# Binding an acidic helix and strand on ribosomal protein bS6

How does a protein grip a surface rich in carboxylates and exposed backbone? Water already satisfies these groups, so a binder must make up for the hydrogen bonds it displaces. Our site, a helix and its neighbouring strand on the alphaproteobacterial small ribosomal subunit protein bS6, poses this problem to a nanobody.

Target sequence: MPLYEHVLIARQDLSNAQAESLVEHFGTVLSDNGGTLVDSEYWGVKTMAYKIKKNRKGHYAMMRTDAPAPAVQEMERLMRLHDDVMRVMTIKVDAHEDGPSVQMQKRDERRERR

Starting nanobody: QVQLQESGGGLVQPGGSLRLSCAASGFTFGSYTASWVRQAPGEGREWVSTIRWSDGKTYYADSVEGRFTIARDNVKNTLYLLMDSLKSDDTAVYYCARLYRLDSGGFRNYWGQGTQVTVSS

Computed backbone of the complex, before any changes:
Amino acid sequence: MPLYEHVLIARQDLSNAQAESLVEHFGTVLSDNGGTLVDSEYWGVKTMAYKIKKNRKGHYAMMRTDAPAPAVQEMERLMRLHDDVMRVMTIKVDAHEDGPSVQMQKRDERRERR
Amino acid sequence: QVQLQESGGGLVQPGGSLRLSCAASGFTFGSYTASWVRQAPGEGREWVSTIRWSDGKTYYADSVEGRFTIARDNVKNTLYLLMDSLKSDDTAVYYCARLYRLDSGGFRNYWGQGTQVTVSS
């Protein structure tokens, strides 16, 4: 089955828990359509390149998935309709990497310096 | 470190019943959702059922609704699938999967090794 990575950006005014629950919700959507959420990462609140409705920040999360294309298309359709989701970006990959992404390593380094 | 082990599979006649178990061990901070997924020979994976660990809300594929029951035991950290009115189309390897919330704020899905269910007259 094809492999994908997704980056989801949720509106700034959610709690961390609410943003993480979006990932669980969309993982369930994927399962209902014959796909699988392999894992995900929560990257934290990050500054966007442009404002959306006067917000410059959003909750960033990454999902690694293993799913047929129709399942991904349905998940993305629902993400784009969701009031709390500001943006979703998807790429098809040849393999999922093990372990934390570079974004997680940068997030953890920043938290340690506080 | 999380290990999942399914058990309870076997050979049954049509109309029969089985109870599958999935025991979890290893270091975990809890389970967010748990699922059963099956795979027949030469077929892709088919989602069967999901339970949300926190409140016990259940979800079923149309093909099994009314015949299968997903359940959990928080004390034993064990997931169950009660299968009634089994049909030959239910023949498959059954896997449990548990989605765990990580300290880092993400999720990871863990899979067991599978247990064979064969429904044959």
């Amino acid at each position: 089955m094809p492999l994908y990575e997704h980056v989801l950006i949720a509106r700034q005014d959610l709690s961390n828990a609410q943003a993480e629950s979006l990932v669980e919700h969309f993982g369930t959507v994927l399962s209902d359509n014959g796909g699988t959420l392999v894992d995900s990462e929560y990257w934290g609140v990050k500054t966007m390149a442009y404002k959306i409705k006067k917000n410059r920040k959003g909750h960033y999360a990454m999902m690694r998935t293993d799913a047929p294309a129709p399942a991904v298309q349905e998940m993305e359709r629902l993400m784009r309709l969701h009031d709390d989701v500001m943006r979703v970006m998807t790429i098809k990959v040849d393999a999922h990497e093990d372990g934390p992404s570079v974004q997680m390593q940068k997030r953890d380094e920043r938290r340690e310096r506080r | 470190q999380v290990q999942l082990q399914e058990s309870g599979g076997g050979l049954v006649q049509p109309g029969g019943s089985l109870r599958l178990s999935c025991a979890a061990s290893g270091f975990t901070f809890g389970s967010y959702t748990a699922s059963w997924v099956r795979q027949a020979p030469g077929e892709g994976r088919e989602w069967v059922s999901t339970i949300r660990w926190s409140d016990g809300k259940t979800y079923y594929a149309d093909s099994v609704e009314g015949r299968f029951t997903i359940a959990r035991d928080n004390v034993k950290n064990t997931l169950y699938l009660l299968m009634d009115s089994l049909k030959s189309d239910d023949t498959a390897v059954y896997y449990c999967a548990r989605l765990y919330r990580l300290d880092s704020g993400g999720f990871r899905n863990y899979w067991g090794q599978g247990t064979q269910v064969t429904v044959s007259s």

All structures and binding outcomes here are computed, and none has been measured. Numbering is sequential along each chain, with no antibody scheme. Residues belong to the binder unless labelled as the target's. Each trial modifies the running best, initially the starting nanobody.

## CDR3 across the helix and strand

Trial 1 makes G106S in CDR3, where the glycine grazes target S40, E41 and Y42. With this mutation, the binder is predicted to bind much less strongly. No reliable pose emerges; the loop may need a backbone shape that glycine adopts most easily.

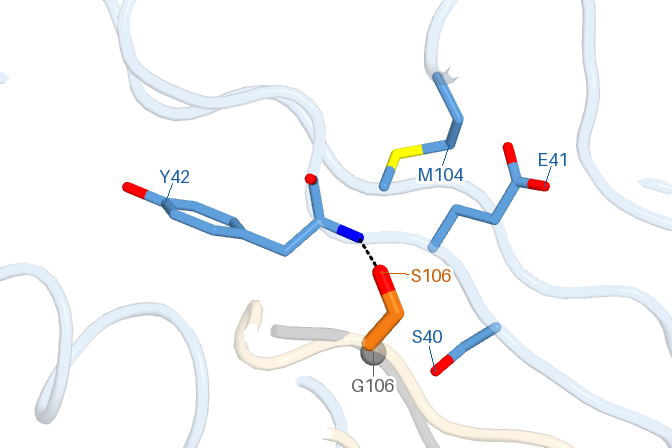
G106S beside target S40, E41, Y42 and M104, with the old side chain gray, the new one orange and target residues blue. The close-ups each come from a single predicted structure, whose polar contacts are dashed; some don't hold up in repeat predictions, and the text doesn't count them.

Trial 2 is Y32F/F107G. Y32 in CDR1 rests on target E24, while F107 lies against target E20, V23 and E24 and hydrogen-bonds through its backbone to target S40. The binder bearing both is modelled to engage far less tightly than the running best. Its placement is uncertain. Losing the ring that covers the helix is a plausible cause, though Y32F may contribute.

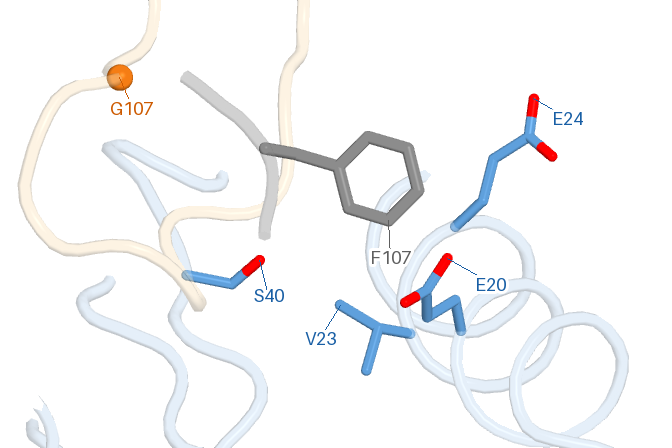
F107G overlaid on the earlier pose, with target E20, V23, E24 and S40.

Trial 3, S104Y/F107D, replaces the same ring and a serine whose backbone hydrogen-bonds to target R107. When these are introduced, the predicted complex is much weaker. There is no dependable pose, but aspartate could be repelled by the helix's glutamates, and tyrosine adds bulk.

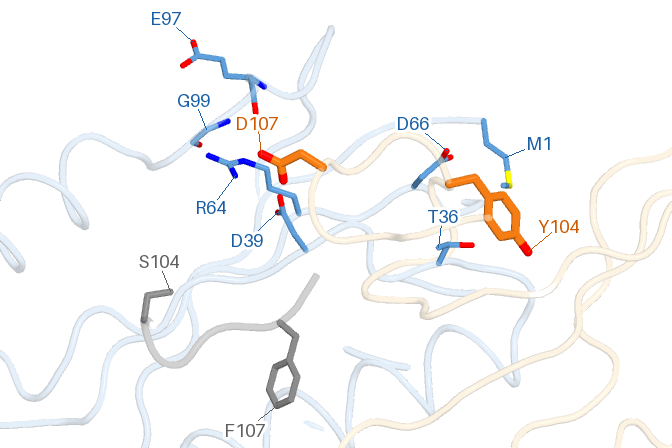
S104Y/F107D overlaid on the earlier pose, with target residues including T36, D39, R64 and D66.

Trial 4, G105H, changes a glycine that brushes target E20 and Y42. Once histidine is in the sequence, affinity is expected to be lower. Its contacts are unresolved; a side chain here may crowd the loop.

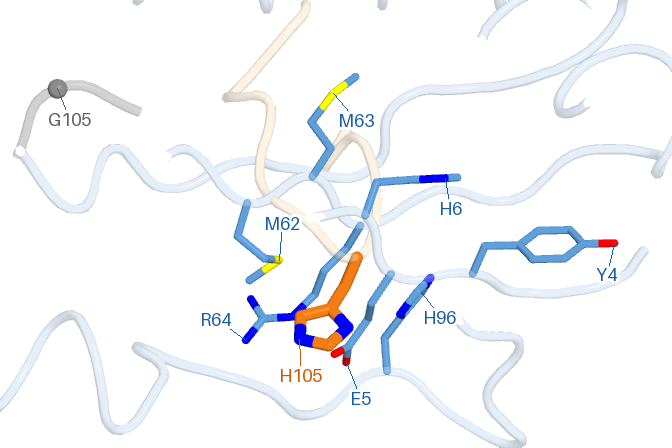
G105H overlaid on the earlier pose, with target residues including Y4, E5, H6 and R64.

Trial 5, F107H/N109Y, alters the ring on the helix and N109, which hydrogen-bonds to the backbone of target L37 and pairs backbone to backbone with target V38. So edited, the binder is predicted to bind less strongly. It has no trustworthy pose, and either a more polar ring or the loss of the amide could be responsible.

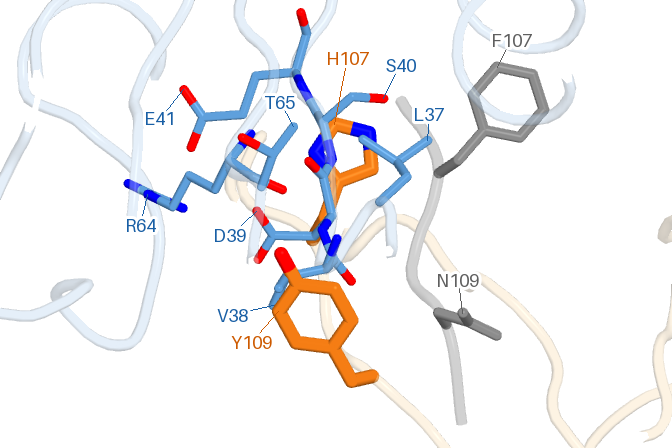
F107H/N109Y overlaid on the earlier pose, with target residues including L37, V38, D39 and S40.

Trial 6, Y32N/G106R, replaces the tyrosine on target E24 and the glycine near target S40, E41 and Y42. This variant is computed to engage less tightly than the running best, with no settled placement. Losing glycine may again matter, although the smaller penalty than with serine argues against bulk alone.

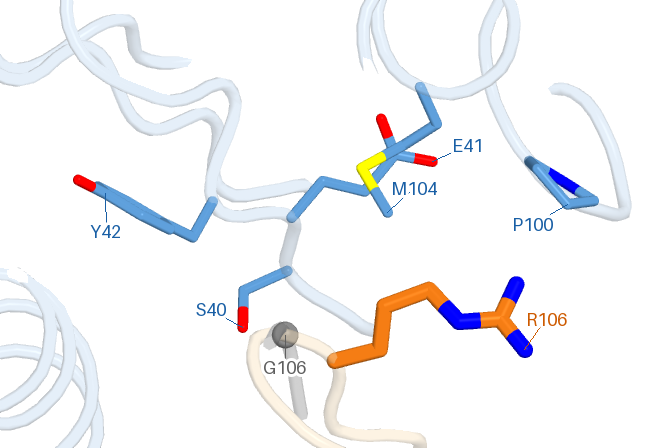
G106R near target S40, E41, Y42, P100 and M104.

Trial 7 is S104A/N109T. The serine's backbone bonds to target R107, and the asparagine bonds to the backbone of target L37 and V38. When the pair is introduced, the predicted complex is tighter, and it becomes the running best. Those hydrogen bonds persist, and T109 adds packing against target T36. Threonine probably suits this strand by offering both a hydroxyl and a methyl group, but A104 may share the credit.

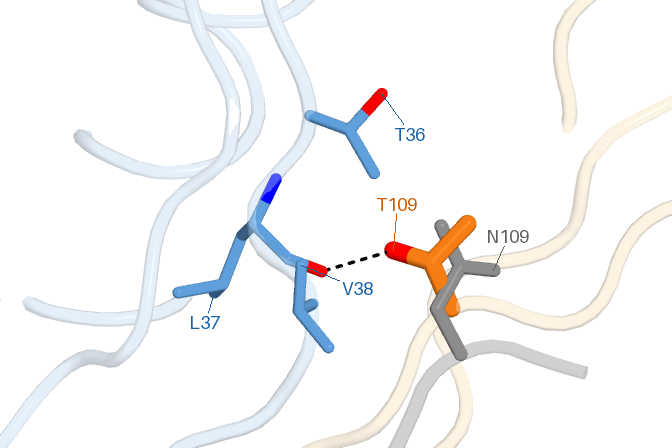
N109T beside target T36, L37 and V38.

## CDR2 and the helix

Trial 8 makes R52H/Y59R in CDR2. R52 only skims target E24, H25 and T28, and Y59 has no lasting contact. Once both mutations are in, predicted affinity is higher, and they are carried forward. H52 packs against target T28, while R59 lies against target D32 and forms a salt bridge with it. Positive charge seems more useful where it can reach a particular carboxylate, though neither mutation is tested alone.

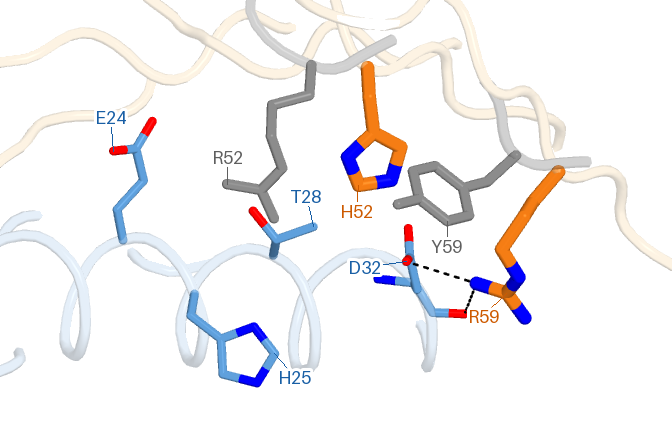
R52H/Y59R with target E24, H25, T28 and D32.

## The strand edge and its surroundings

Trial 9, T109Q, replaces the threonine that touches target T36 and bonds to the backbone of target L37 and V38. With glutamine, the binder is predicted to bind far less strongly. Q109 keeps the backbone pairing with target V38 and packs there, but loses the other contacts. Its amide probably sits too far out to replace the hydroxyl.

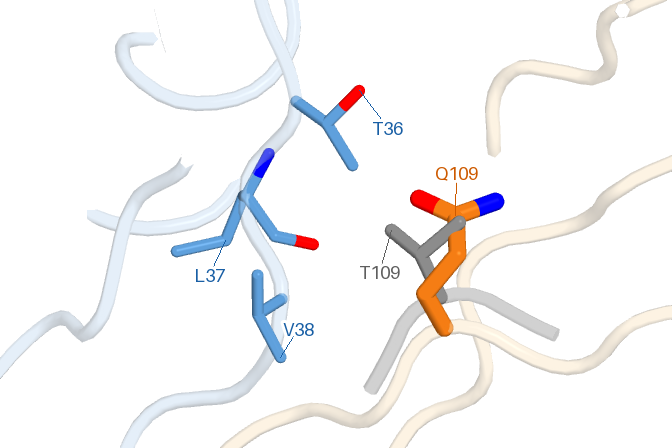
T109Q beside target T36, L37 and V38.

Trial 10 is S31K/R108H. S31 in CDR1 lightly contacts target E24, while R108 packs against target D39 in a salt bridge. The binder bearing both is modelled to engage much less tightly than the running best. No reliable pose is found. Histidine, shorter and mostly neutral, would likely forfeit the bridge, although lysine's part is unknown.

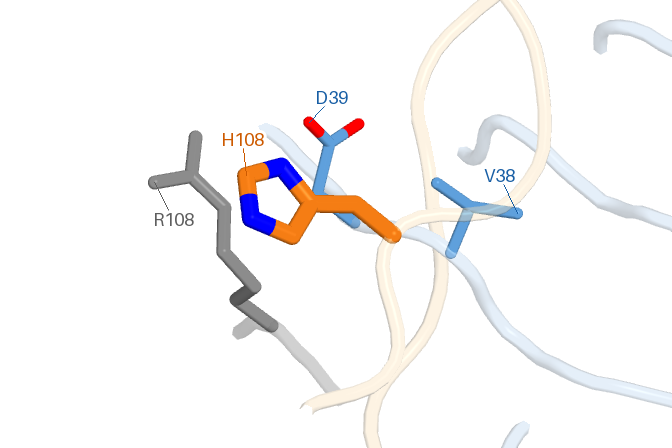
R108H overlaid on the earlier pose, with target V38 and D39.

Trial 11, T109L, returns to the threonine beside target T36, L37 and V38. When leucine is introduced, the computed complex is far weaker. L109 packs and pairs only with target V38, and framework W111 loses its contact with target T36. Leucine has no hydroxyl to offer, and its bulk may disturb nearby packing.

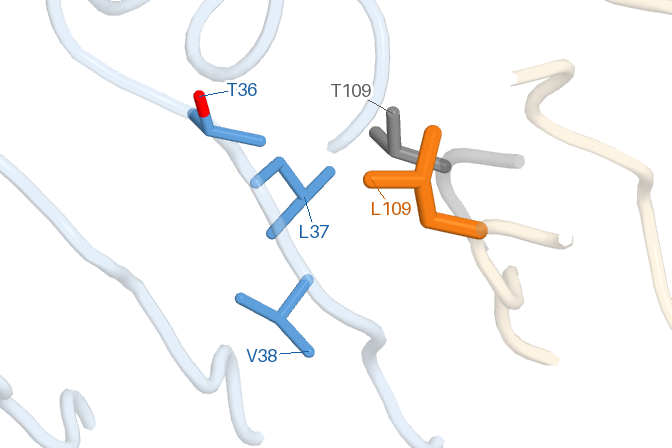
T109L beside target T36, L37 and V38.

Trial 12, S31R/R108W, changes the serine near target E24 and the arginine paired with target D39. With these in the sequence, affinity is expected to be much lower. The pose is uncertain, but tryptophan cannot form a salt bridge. Both trials that remove R108 also make position 31 positive, so the two effects cannot be separated.

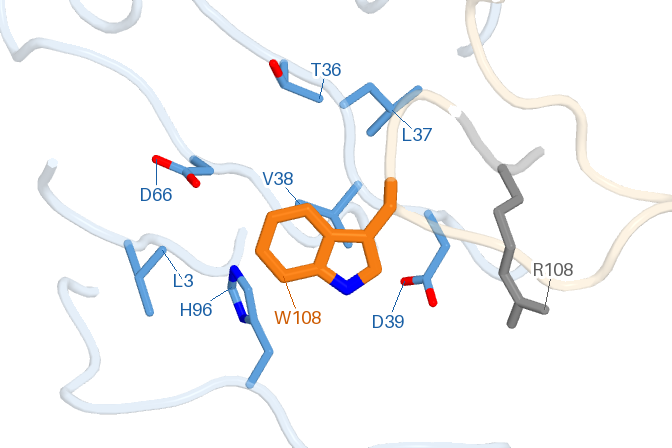
R108W overlaid on the earlier pose, with target residues including V38, D39 and D66.

## The base of CDR3

Trial 13 is S35G/L99W. S35 grazes target S31, and L99 rests against target L37. Edited this way, the binder is predicted to bind much less strongly, and it cannot be placed with confidence. Tryptophan may overfill a snug nonpolar contact, or glycine may loosen the supporting binder strand.

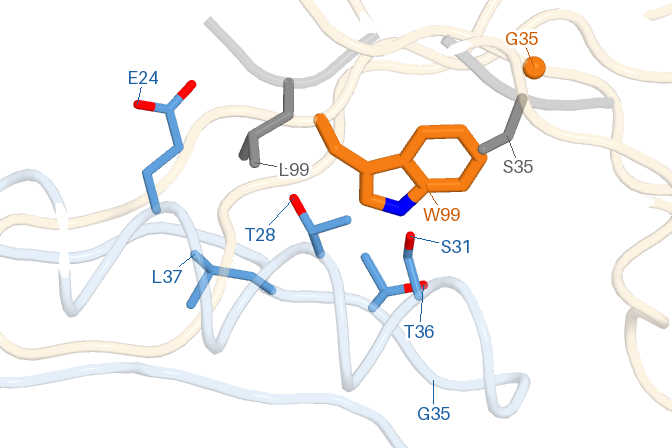
S35G/L99W overlaid on the earlier pose, with target residues including T28, S31 and L37.

Trial 14, Y100F, removes the hydroxyl from a residue with no steady hold on the target. The binder bearing it is predicted to engage more tightly than the running best, and takes its place. F100 makes no lasting contact either, so the contacts do not explain the gain.

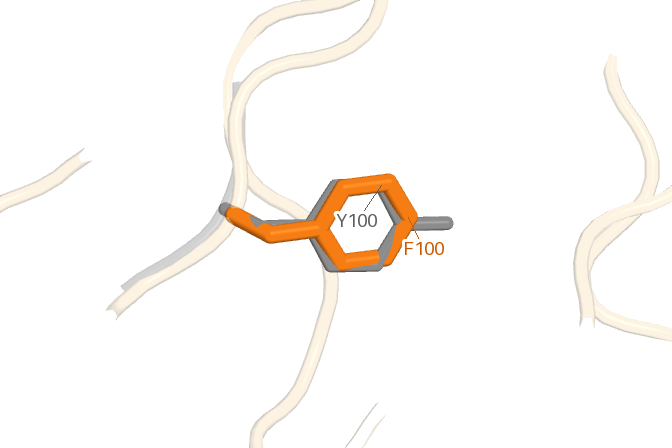
Y100F, with no target residue close enough to be drawn.

Trial 15, T109V, swaps a hydroxyl for a methyl in the residue that touches target T36 and bonds to target L37 and V38. When valine is introduced, the modelled complex is much weaker. V109 packs against all three and keeps the backbone pairing, and R101 gains packing on target E20, but the hydrogen bond to target L37 disappears. Since valine and threonine are nearly the same shape, this is the clearest sign that the hydroxyl matters. Covering a polar backbone group without giving it a partner is generally costly.

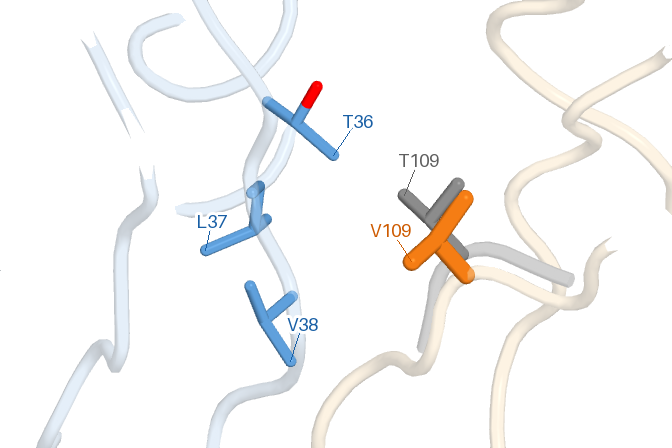
T109V beside target T36, L37 and V38.

## Salt bridges to the helix and contacts on the strand

Trial 16, R59Y/T109N, restores starting residues in place of the arginine on target D32 and the threonine on target T36, L37 and V38. Once both are in, predicted affinity is far lower. Y59 has no stable contact, and N109 keeps the hydrogen bonds but packs on target V38 instead of target T36. Elsewhere, Y32 leaves target E24 and T33 loses a hydrogen bond to target T28. The strand's hydrogen bonds apparently cannot offset these combined losses.

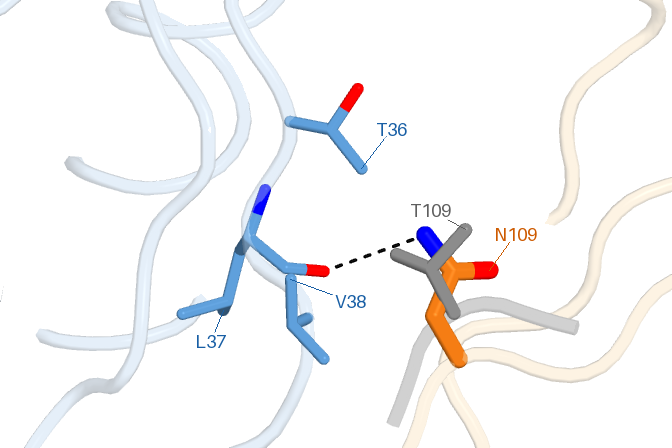
T109N beside target T36, L37 and V38.

Trial 17, R101K/T109Y, changes the arginine bridging to target E20 and the same threonine on the strand. With these mutations, the binder is expected to bind much less strongly. K101 preserves the salt bridge. Y109 pairs with target V38 and packs on target L37, but loses the hydrogen bond there and the contact with target T36, while T33 loses its bond to target T28. The other substitutions at 109 make tyrosine the likelier cause, without ruling out lysine.

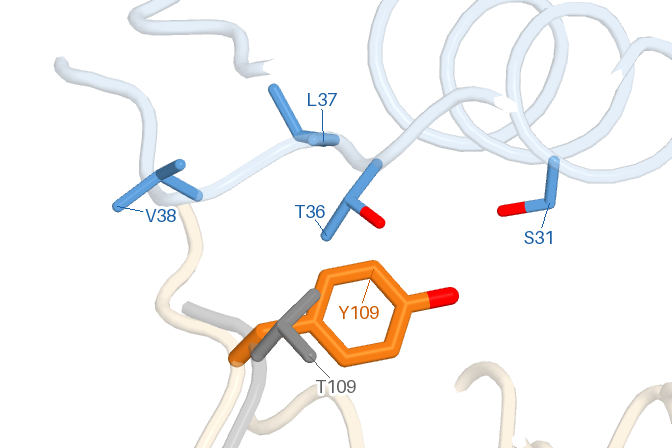
T109Y with target S31, T36, L37 and V38.

## What this surface asks of a binder

The overall best design comes from trial 14 and carries R52H/Y59R/Y100F/S104A/N109T. It is predicted to bind far better than the start, with moderate confidence in the modelled interface.

Final sequence: QVQLQESGGGLVQPGGSLRLSCAASGFTFGSYTASWVRQAPGEGREWVSTIHWSDGKTRYADSVEGRFTIARDNVKNTLYLLMDSLKSDDTAVYYCARLFRLDAGGFRTYWGQGTQVTVSS

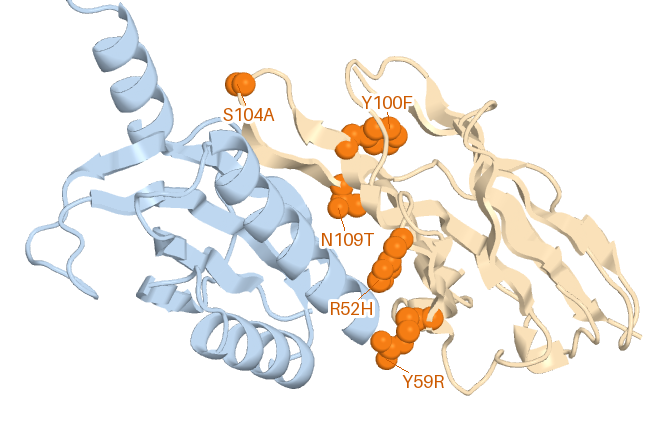
The whole final complex, with the target pale blue, the binder pale orange and side chains that differ from the start as orange spheres.

The predictions favor a CDR3 that pairs its backbone with target V38 and S40 through positions 109 and 107. At 109 they prefer threonine, short and polar, which bonds to the backbone of target L37 while packing on target T36. With less direct support, since the evidence comes from paired mutations, they favor a nonpolar ring at 107 against the helix and leucine at 99 against target L37.

Around this core, the favored design matches positive charges to individual carboxylates: R59 to target D32, R101 to target E20, R108 to target D39 and the untested framework R45 to target D66. H52 contacts target T28 and D32, and phenylalanine is preferred to tyrosine at 100. The predictions argue against replacing G105 or G106, making 107 tiny or polar, giving up the charge at 59 or 108, and putting a long or purely nonpolar side chain at 109.